# Fitting a nanobody to a HicB antitoxin

How do you grip a surface that is oily in one spot and charged right beside it? Burying a hydrophobic side chain is favorable, but burying a charge costs energy unless it finds a partner. That is the problem posed by our site on a bacterial HicB family antitoxin, from a type II toxin-antitoxin system, where helix, strand and loop lie close together.

The target sequence: MADYVYTIALEREEDGGFHAFWLALKGCHAPGDTLEEAIANVREAIALYLERRVEDGEEIPQEALLFQPLRIAV

The starting nanobody (VHH): QVQLAETGGGLVQPGGARTLSCAASESSIKFYLMGWYRQAPGKPRELVAEILPGGAEIYGDSLKGRFTISRDNAANTVNLQMNNLAPEDTALYYCNAGRRTGGGREDYWGQGTQVTVSS

Here is the predicted structure of the unmutated complex.
């Protein structure tokens, strides 16, 4: 079994919940009442998407992300 | 065992909006992967959006954030909000209910509702 590693973004919503976003594919995201729930839900969606693409012989998303903190003087 | 009926199709001007609705009967959709697919004449059927029982959403690559899927388990419905419609969105839109079984998937399909965006 191949394992894939992808980065997700997590956002706290104004109503107290969380939303998880698959950074390699903007159309794949999931909510949750807790952080752990949002992570589990987006993991399920990523797995479904990858399973279908691999079964169909199509390319899977490539993660090409760089993160750079910036210090801003005010 | 799930019966699906799509409504909300019709003629729309470019830039317009439309909500498609899928009413399910005979079974609850609570534990189903619900989705919308579309097929234009002479083209293969393509995924528009899916929503999983846990609330995760997956959208087709070509939609550019214009479409939103939602499910209402109490009403036994799934909706597709379509915004900023263009002629290339003209297609027969199908509701789908899917469930994973052992080594396969069970799928149930509606008859489809036509969305036509005038050029």
């Amino acid at each position: 079994m191949a394992d894939y590693v992808y980065t997700i973004a997590l956002e706290r919503e104004e109503d107290g919940g969380f939303h998880a976003f698959w950074l390699a594919l903007k159309g794949c995201h999931a909510p949750g009442d807790t952080l752990e729930e949002a992570i589990a839900n987006v993991r399920e969606a990523i797995a479904l998407y990858l399973e279908r693409r691999v079964e169909d012989g199509e390319e899977i998303p490539q993660e090409a992300l760089l993160f750079q903190p910036l210090r801003i003087a005010v | 065992q799930v019966q699906l009926a799509e409504t909300g199709g019709g003629l729309v001007q470019p830039g317009g909006a439309r909500t498609l609705s899928c009413a399910a009967s005979e079974s609850s959709i609570k534990f189903y992967l619900m989705g919308w697919y579309r097929q234009a004449p002479g083209k293969p059927r393509e995924l528009v959006a899916e929503i999983l029982p846990g609330g995760a959403e997956i959208y087709g690559d070509s939609l550019k954030g214009r479409f939103t899927i939602s499910r209402d388990n109490a009403a036994n419905t799934v909706n597709l909000q379509m915004n900023n419609l263009a002629p290339e969105d003209t297609a027969l839109y199908y509701c789908n209910a899917g469930r994973r079984t052992g080594g396969g998937r069970e799928d149930y399909w509606g008859q489809g509702t036509q969305v036509t965006v005038s050029s």

Nothing here is measured in a lab: the structures and the outcomes are all computed predictions. Residues are numbered sequentially along each chain, not by an antibody scheme. Each mutant is built on the running best, initially the starting nanobody, which has no reliable modelled pose on the target.

## 1. L52T and E106K

With L52T in CDR2 and E106K in CDR3, the predicted interaction is essentially undisturbed. One substitution makes a hydrophobic side chain smaller and more polar, and the other reverses a charge. Neither design docks convincingly, so there are no contacts to compare, and the starting sequence stays.

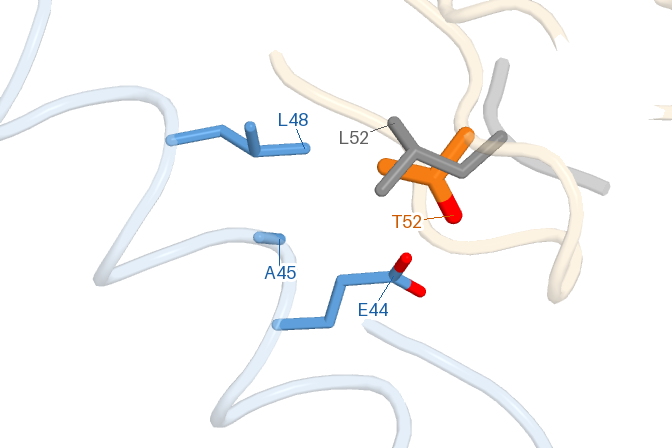
L52T near the target's Glu44, Ala45 and Leu48, with the old side chain in gray, the new one in orange and target residues in blue. Throughout, dashed lines are the polar contacts of just the one model drawn; some don't hold up in repeat predictions, and the text doesn't count them.

## 2. G54A and G55V

Together, G54A and G55V weaken predicted binding. Glycine allows backbone turns that other residues resist, so replacing two in a row may strain CDR2. Without a trustworthy pose that is only a guess, and both glycines stay.

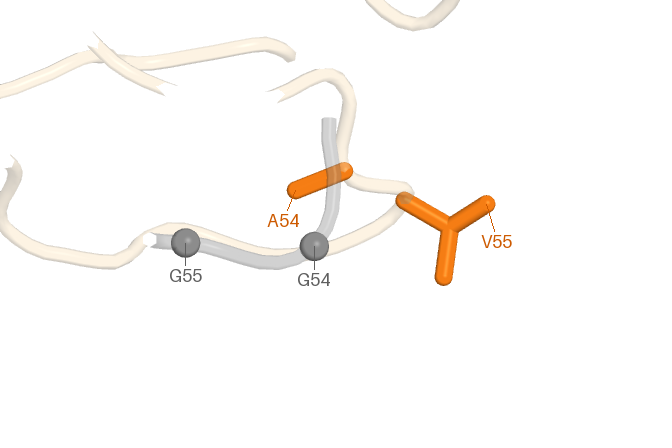
G54A and G55V, with the old binder laid onto the new pose and no target residue close enough to draw.

## 3. P53D

Against the target, the P53D form is predicted to perform on a par with the running best. Trading a rigid CDR2 proline for an acid leaves the placement as uncertain as before, and the substitution is dropped.

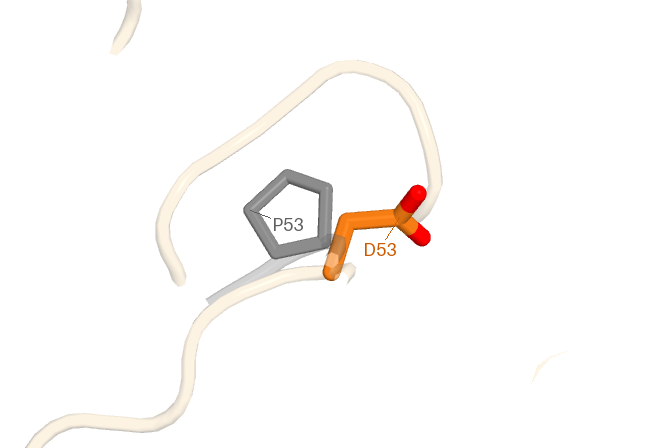
P53D, with no target residue close enough to draw.

## 4. R100I

R100I undermines the modelled interaction. CDR3 gives up a long, positive side chain for a branched hydrophobic one. The charge may matter against this acid-rich target, but neither pose is firm enough to show it. The binder keeps Arg100.

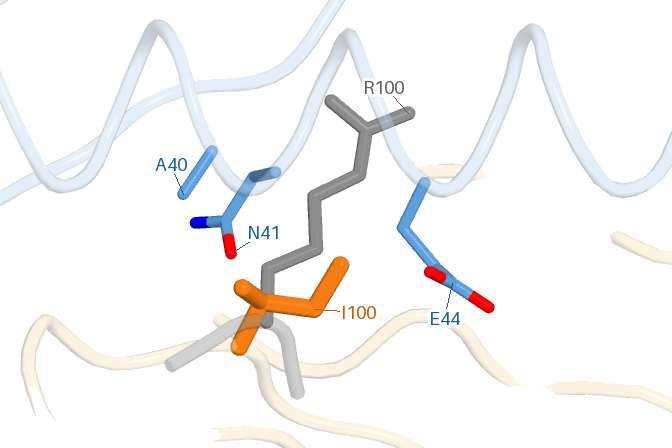
R100I with the target's Ala40, Asn41 and Glu44, the old binder laid onto the new pose.

## 5. S28N

S28N improves predicted binding and becomes the running best. The nanobody now adopts a credible pose, yet its new Asn28, in CDR1, makes no consistent contact with the target. The contacts do not explain the gain, which may come indirectly through loop shape.

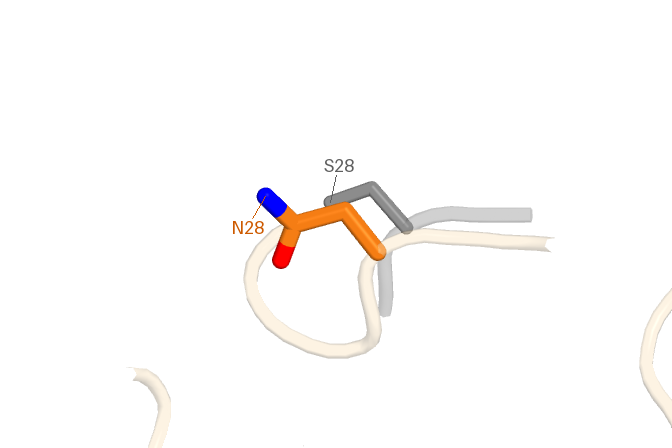
S28N, with no target residue near enough to be shown.

## 6. L33G and G98L

The form carrying L33G and G98L is predicted to perform far better than the running best, and takes its place. Before, the binder's Leu33 in CDR1 rests against the target's helical Leu48, while Gly98 in CDR3 has no stable contact. Afterwards the roles swap: Gly33 is out of contact and Leu98 meets Leu48.

The interface also spreads. The binder's Tyr37, Leu47 and Glu50 now lie against the target's Arg52, Tyr49 and Leu48, respectively. Moving the bulk between loops plausibly lets the helix settle closer to the nanobody, though neither substitution can be credited alone.

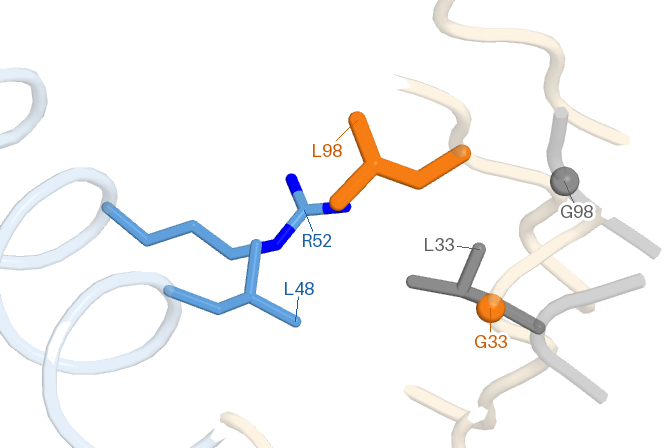
G98L and L33G with the target's Leu48 and Arg52.

## 7. E57S

With E57S, the predicted interaction is weakened. The binder's Glu57, in CDR2, forms a backbone-to-backbone hydrogen bond with His29 on a target strand and also leans against that residue. Serine keeps the bond but loses the packing, probably because it is too short. Glu57 stays.

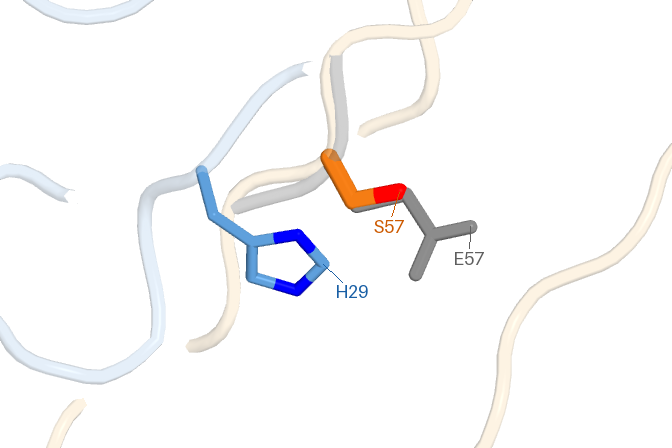
E57S beside the target's His29.

## 8. L52Y and R105D

Combining L52Y with R105D sharply weakens predicted binding, and the pose is no longer reliable. In the running best, the binder's Leu52 nestles against the target's Glu44, Ala45 and Leu48. Its Arg105, in CDR3, forms salt bridges with the target's Glu51 and Glu55, despite lying near the positive Arg52.

Tyrosine may crowd the helix, and aspartate would put a negative charge beside acids. Either could be responsible, and neither is kept.

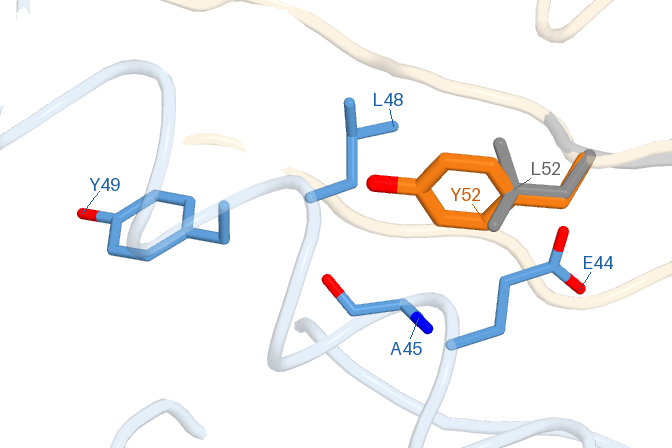
L52Y with the target's Glu44, Ala45, Leu48 and Tyr49, the mutant laid onto the earlier design's pose.

## 9. E57Y

The E57Y form is predicted to do about as well as the running best, which stands. Tyrosine preserves both the backbone bond and the packing with the target's His29, although the binder's Tyr59 stops packing against the target's Gly27. Alongside the serine mutant, this suggests that position 57 needs enough side chain to cover His29, with no need for a charge.

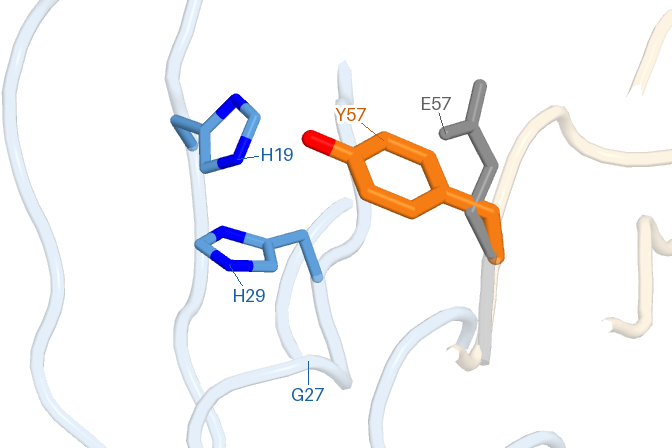
E57Y with the target's His19, Gly27 and His29.

## 10. G55L

G55L severely undermines the modelled interaction and is discarded. The binder's Gly55 only grazes the target's strand residue Pro31, whereas leucine packs against it, so the extra contact does not explain the loss. As with the earlier mutant containing valine here, the CDR2 turn may need glycine's flexibility or small size.

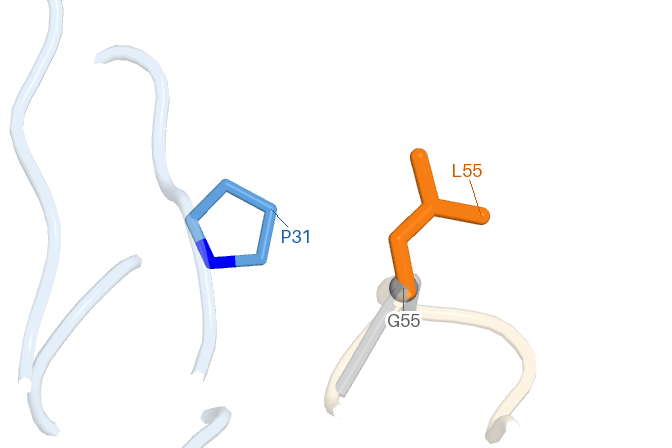
G55L beside the target's Pro31.

## 11. R100Y

R100Y greatly weakens predicted binding. The binder's Arg100 forms a salt bridge with the target's Glu51. Tyrosine lies against Leu48 and Glu51 but cannot pair charges, and the binder's Arg105 loses its own bridge to Glu51 too. Since isoleucine also fared worse here, the positive charge seems more valuable than added hydrophobic surface. Arg100 remains.

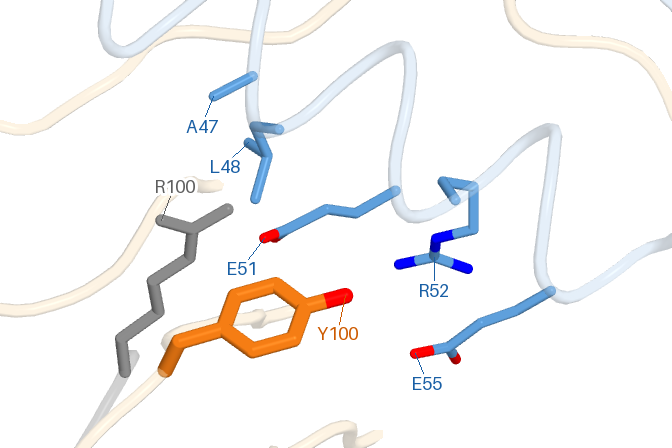
R100Y with the target's Ala47, Leu48, Glu51, Arg52 and Glu55.

## 12. L52N

Against the target, the L52N form is expected to perform far worse than the running best. Asparagine replaces leucine's packing on the target's Glu44, Ala45 and Leu48 with hydrogen bonds to Glu44 and the backbone of Asn41. The binder's Glu50 also loses touch with Leu48, while its Arg100 gains contact there.

Polar groups must shed water to bond at an interface, so the new bonds probably fail to repay the lost hydrophobic fit. Leu52 stays.

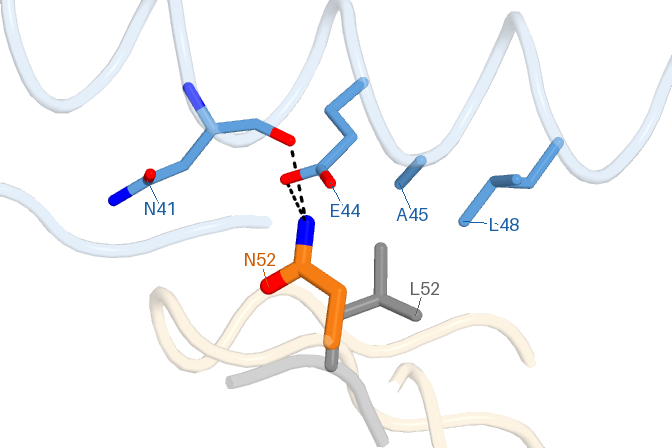
L52N with the target's Asn41, Glu44, Ala45 and Leu48.

## 13. L98V

L98V reinforces the predicted interaction and becomes the running best. Both leucine and valine at this CDR3 position pack against the target's Leu48, so the contacts offer no clear explanation. The shorter side chain may simply fit the space more comfortably.

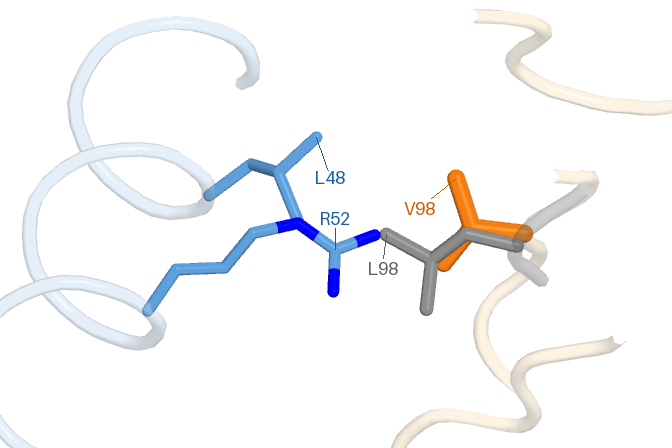
L98V with the target's Leu48 and Arg52.

## 14. E50K

E50K weakens predicted binding by a wide margin and is not kept. The binder's Glu50, in CDR2, lies against the target's Leu48, while lysine finds no lasting partner. The hydrogen bonds from the binder's Tyr37 and Asn96 to the target's Arg52 also disappear. A new positive charge may repel that arginine and unsettle the bonds around it.

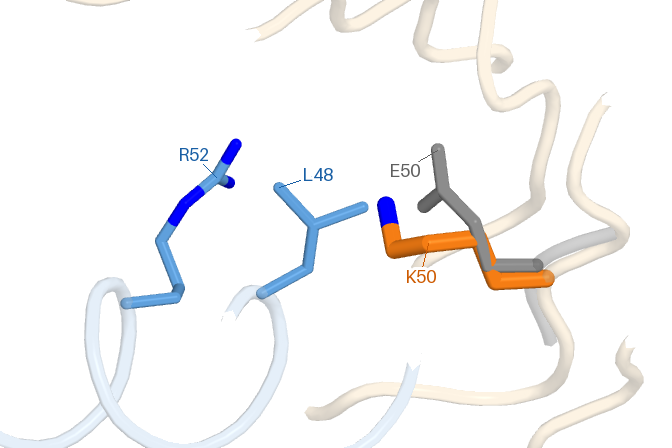
E50K with the target's Leu48 and Arg52.

## 15. L52Q and I58D

The form with L52Q and I58D is predicted to perform far worse than the running best, and it no longer docks reliably. The binder's Leu52 currently rests on the target's Glu44 and Ala45. Its CDR2 neighbor Ile58 spans strand and helix, touching the target's Cys28, Ala45 and Tyr49.

Both substitutions put polar groups on largely nonpolar surface, a likely cost that cannot be divided between them. Neither is carried forward.

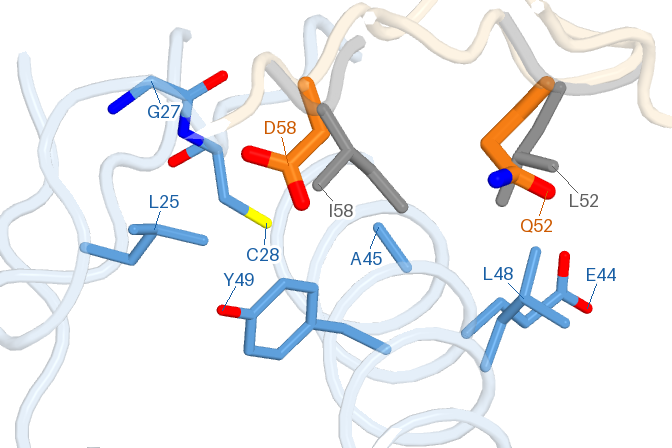
I58D and L52Q with target residues including Cys28, Glu44, Ala45 and Tyr49, the mutant laid onto the earlier design's pose.

## 16. L52I

With L52I, the modelled interaction is badly undermined. Isoleucine touches the same target residues as leucine, Glu44 and Ala45, and the binder's Arg100 even gains a salt bridge to Glu44. These contacts do not account for the drop. Isoleucine branches closer to the backbone, so the position may demand leucine's shape as well as its hydrophobicity. Leu52 is retained.

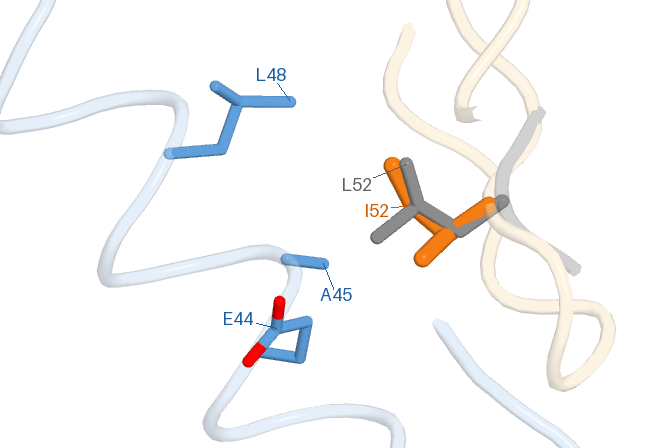
L52I with the target's Glu44, Ala45 and Leu48.

## 17. G54S and N96V

G54S with N96V greatly weakens predicted binding. The binder's Gly54 hydrogen-bonds through its backbone to the target's Asn41, whereas serine only packs there. In CDR3, Asn96 hydrogen-bonds to the target's Arg52, whereas valine makes no steady contact.

The binder's Tyr37 also loses both its bond and its packing with Arg52, and its Arg45 loses a salt bridge to the target's Asp56. New packing appears, from the binder's Leu47 onto Arg52 and from its Leu52 and Ile58 onto Leu48, but apparently cannot replace those polar links. The two effects cannot be separated, and both substitutions are dropped.

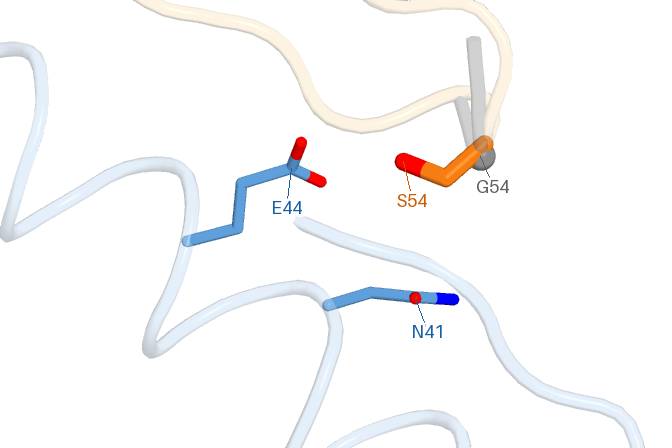
G54S with the target's Asn41 and Glu44.

## 18. Y59R

The Y59R form is predicted to perform far worse than the running best, and loses its dependable pose. The binder's Tyr59, in CDR2, packs against the target's loop residue Gly27 and shares a backbone hydrogen bond with it. Arginine could in principle make that bond, so the side chain is the likely problem: it lacks the aromatic ring and brings a charge toward a region that includes the target's Arg52. Tyr59 stays.

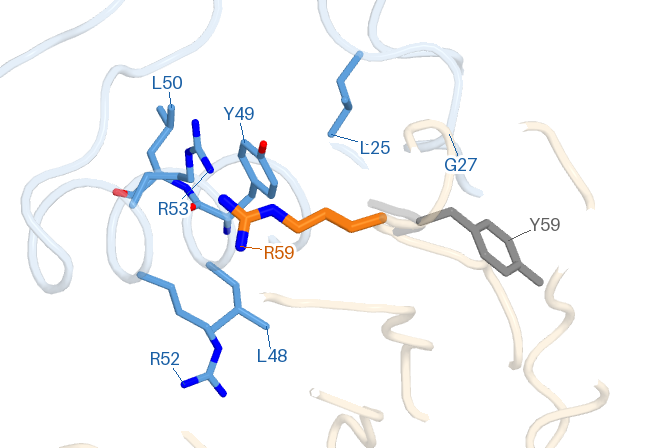
Y59R with target residues including Leu25, Gly27, Tyr49, Arg52 and Arg53, the mutant laid onto the earlier design's pose.

## What this target wants

The best design overall is mutant 13, which differs from the start by S28N, L33G and G98V, the last by way of leucine. It is predicted to bind far better than the starting nanobody, with a confidently modelled interface.

Its sequence: QVQLAETGGGLVQPGGARTLSCAASESNIKFYGMGWYRQAPGKPRELVAEILPGGAEIYGDSLKGRFTISRDNAANTVNLQMNNLAPEDTALYYCNAVRRTGGGREDYWGQGTQVTVSS

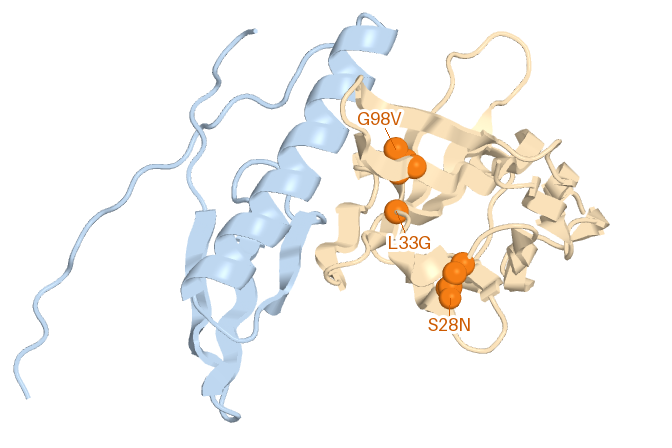
The whole final complex, with the target in pale blue, the binder in pale orange and the side chains that differ from the start as orange spheres.

The predictions favor a closely fitted hydrophobic center. The binder's Val98 meets the target's Leu48, Leu52 meets Glu44 and Ala45, Ile58 meets Cys28, Ala45 and Tyr49, and the framework's Leu47 also meets Tyr49. Valine is preferred to leucine at binder position 98, in designs with glycine at 33, while leucine beats both asparagine and isoleucine at 52.

Along the target's strand and loop, they favor backbone hydrogen bonds from binder positions 57 and 59 to His29 and Gly27. Position 57 accepts glutamate or tyrosine, and 59 prefers tyrosine to arginine. The binder's Gly54, bonded to the target's Asn41, and Gly55 are best left as glycines.

Around this center, they favor matched charges. The binder's Arg100 and Arg105 pair with the target's Glu51, Arg105 also reaches Glu55, and the framework's Arg45 pairs with Asp56. The target's Arg52 is held by hydrogen bonds from the binder's Tyr37 and Asn96 and a salt bridge from its Asp107, though these residues are not tested singly.

The things to avoid, by these predictions, are a positive charge at binder position 50 or 59, loss of the charge at 100, bulk in the CDR2 turn and polar groups in the hydrophobic center. An added contact is no guarantee either, since several mutants gain one and are still predicted to bind much more weakly.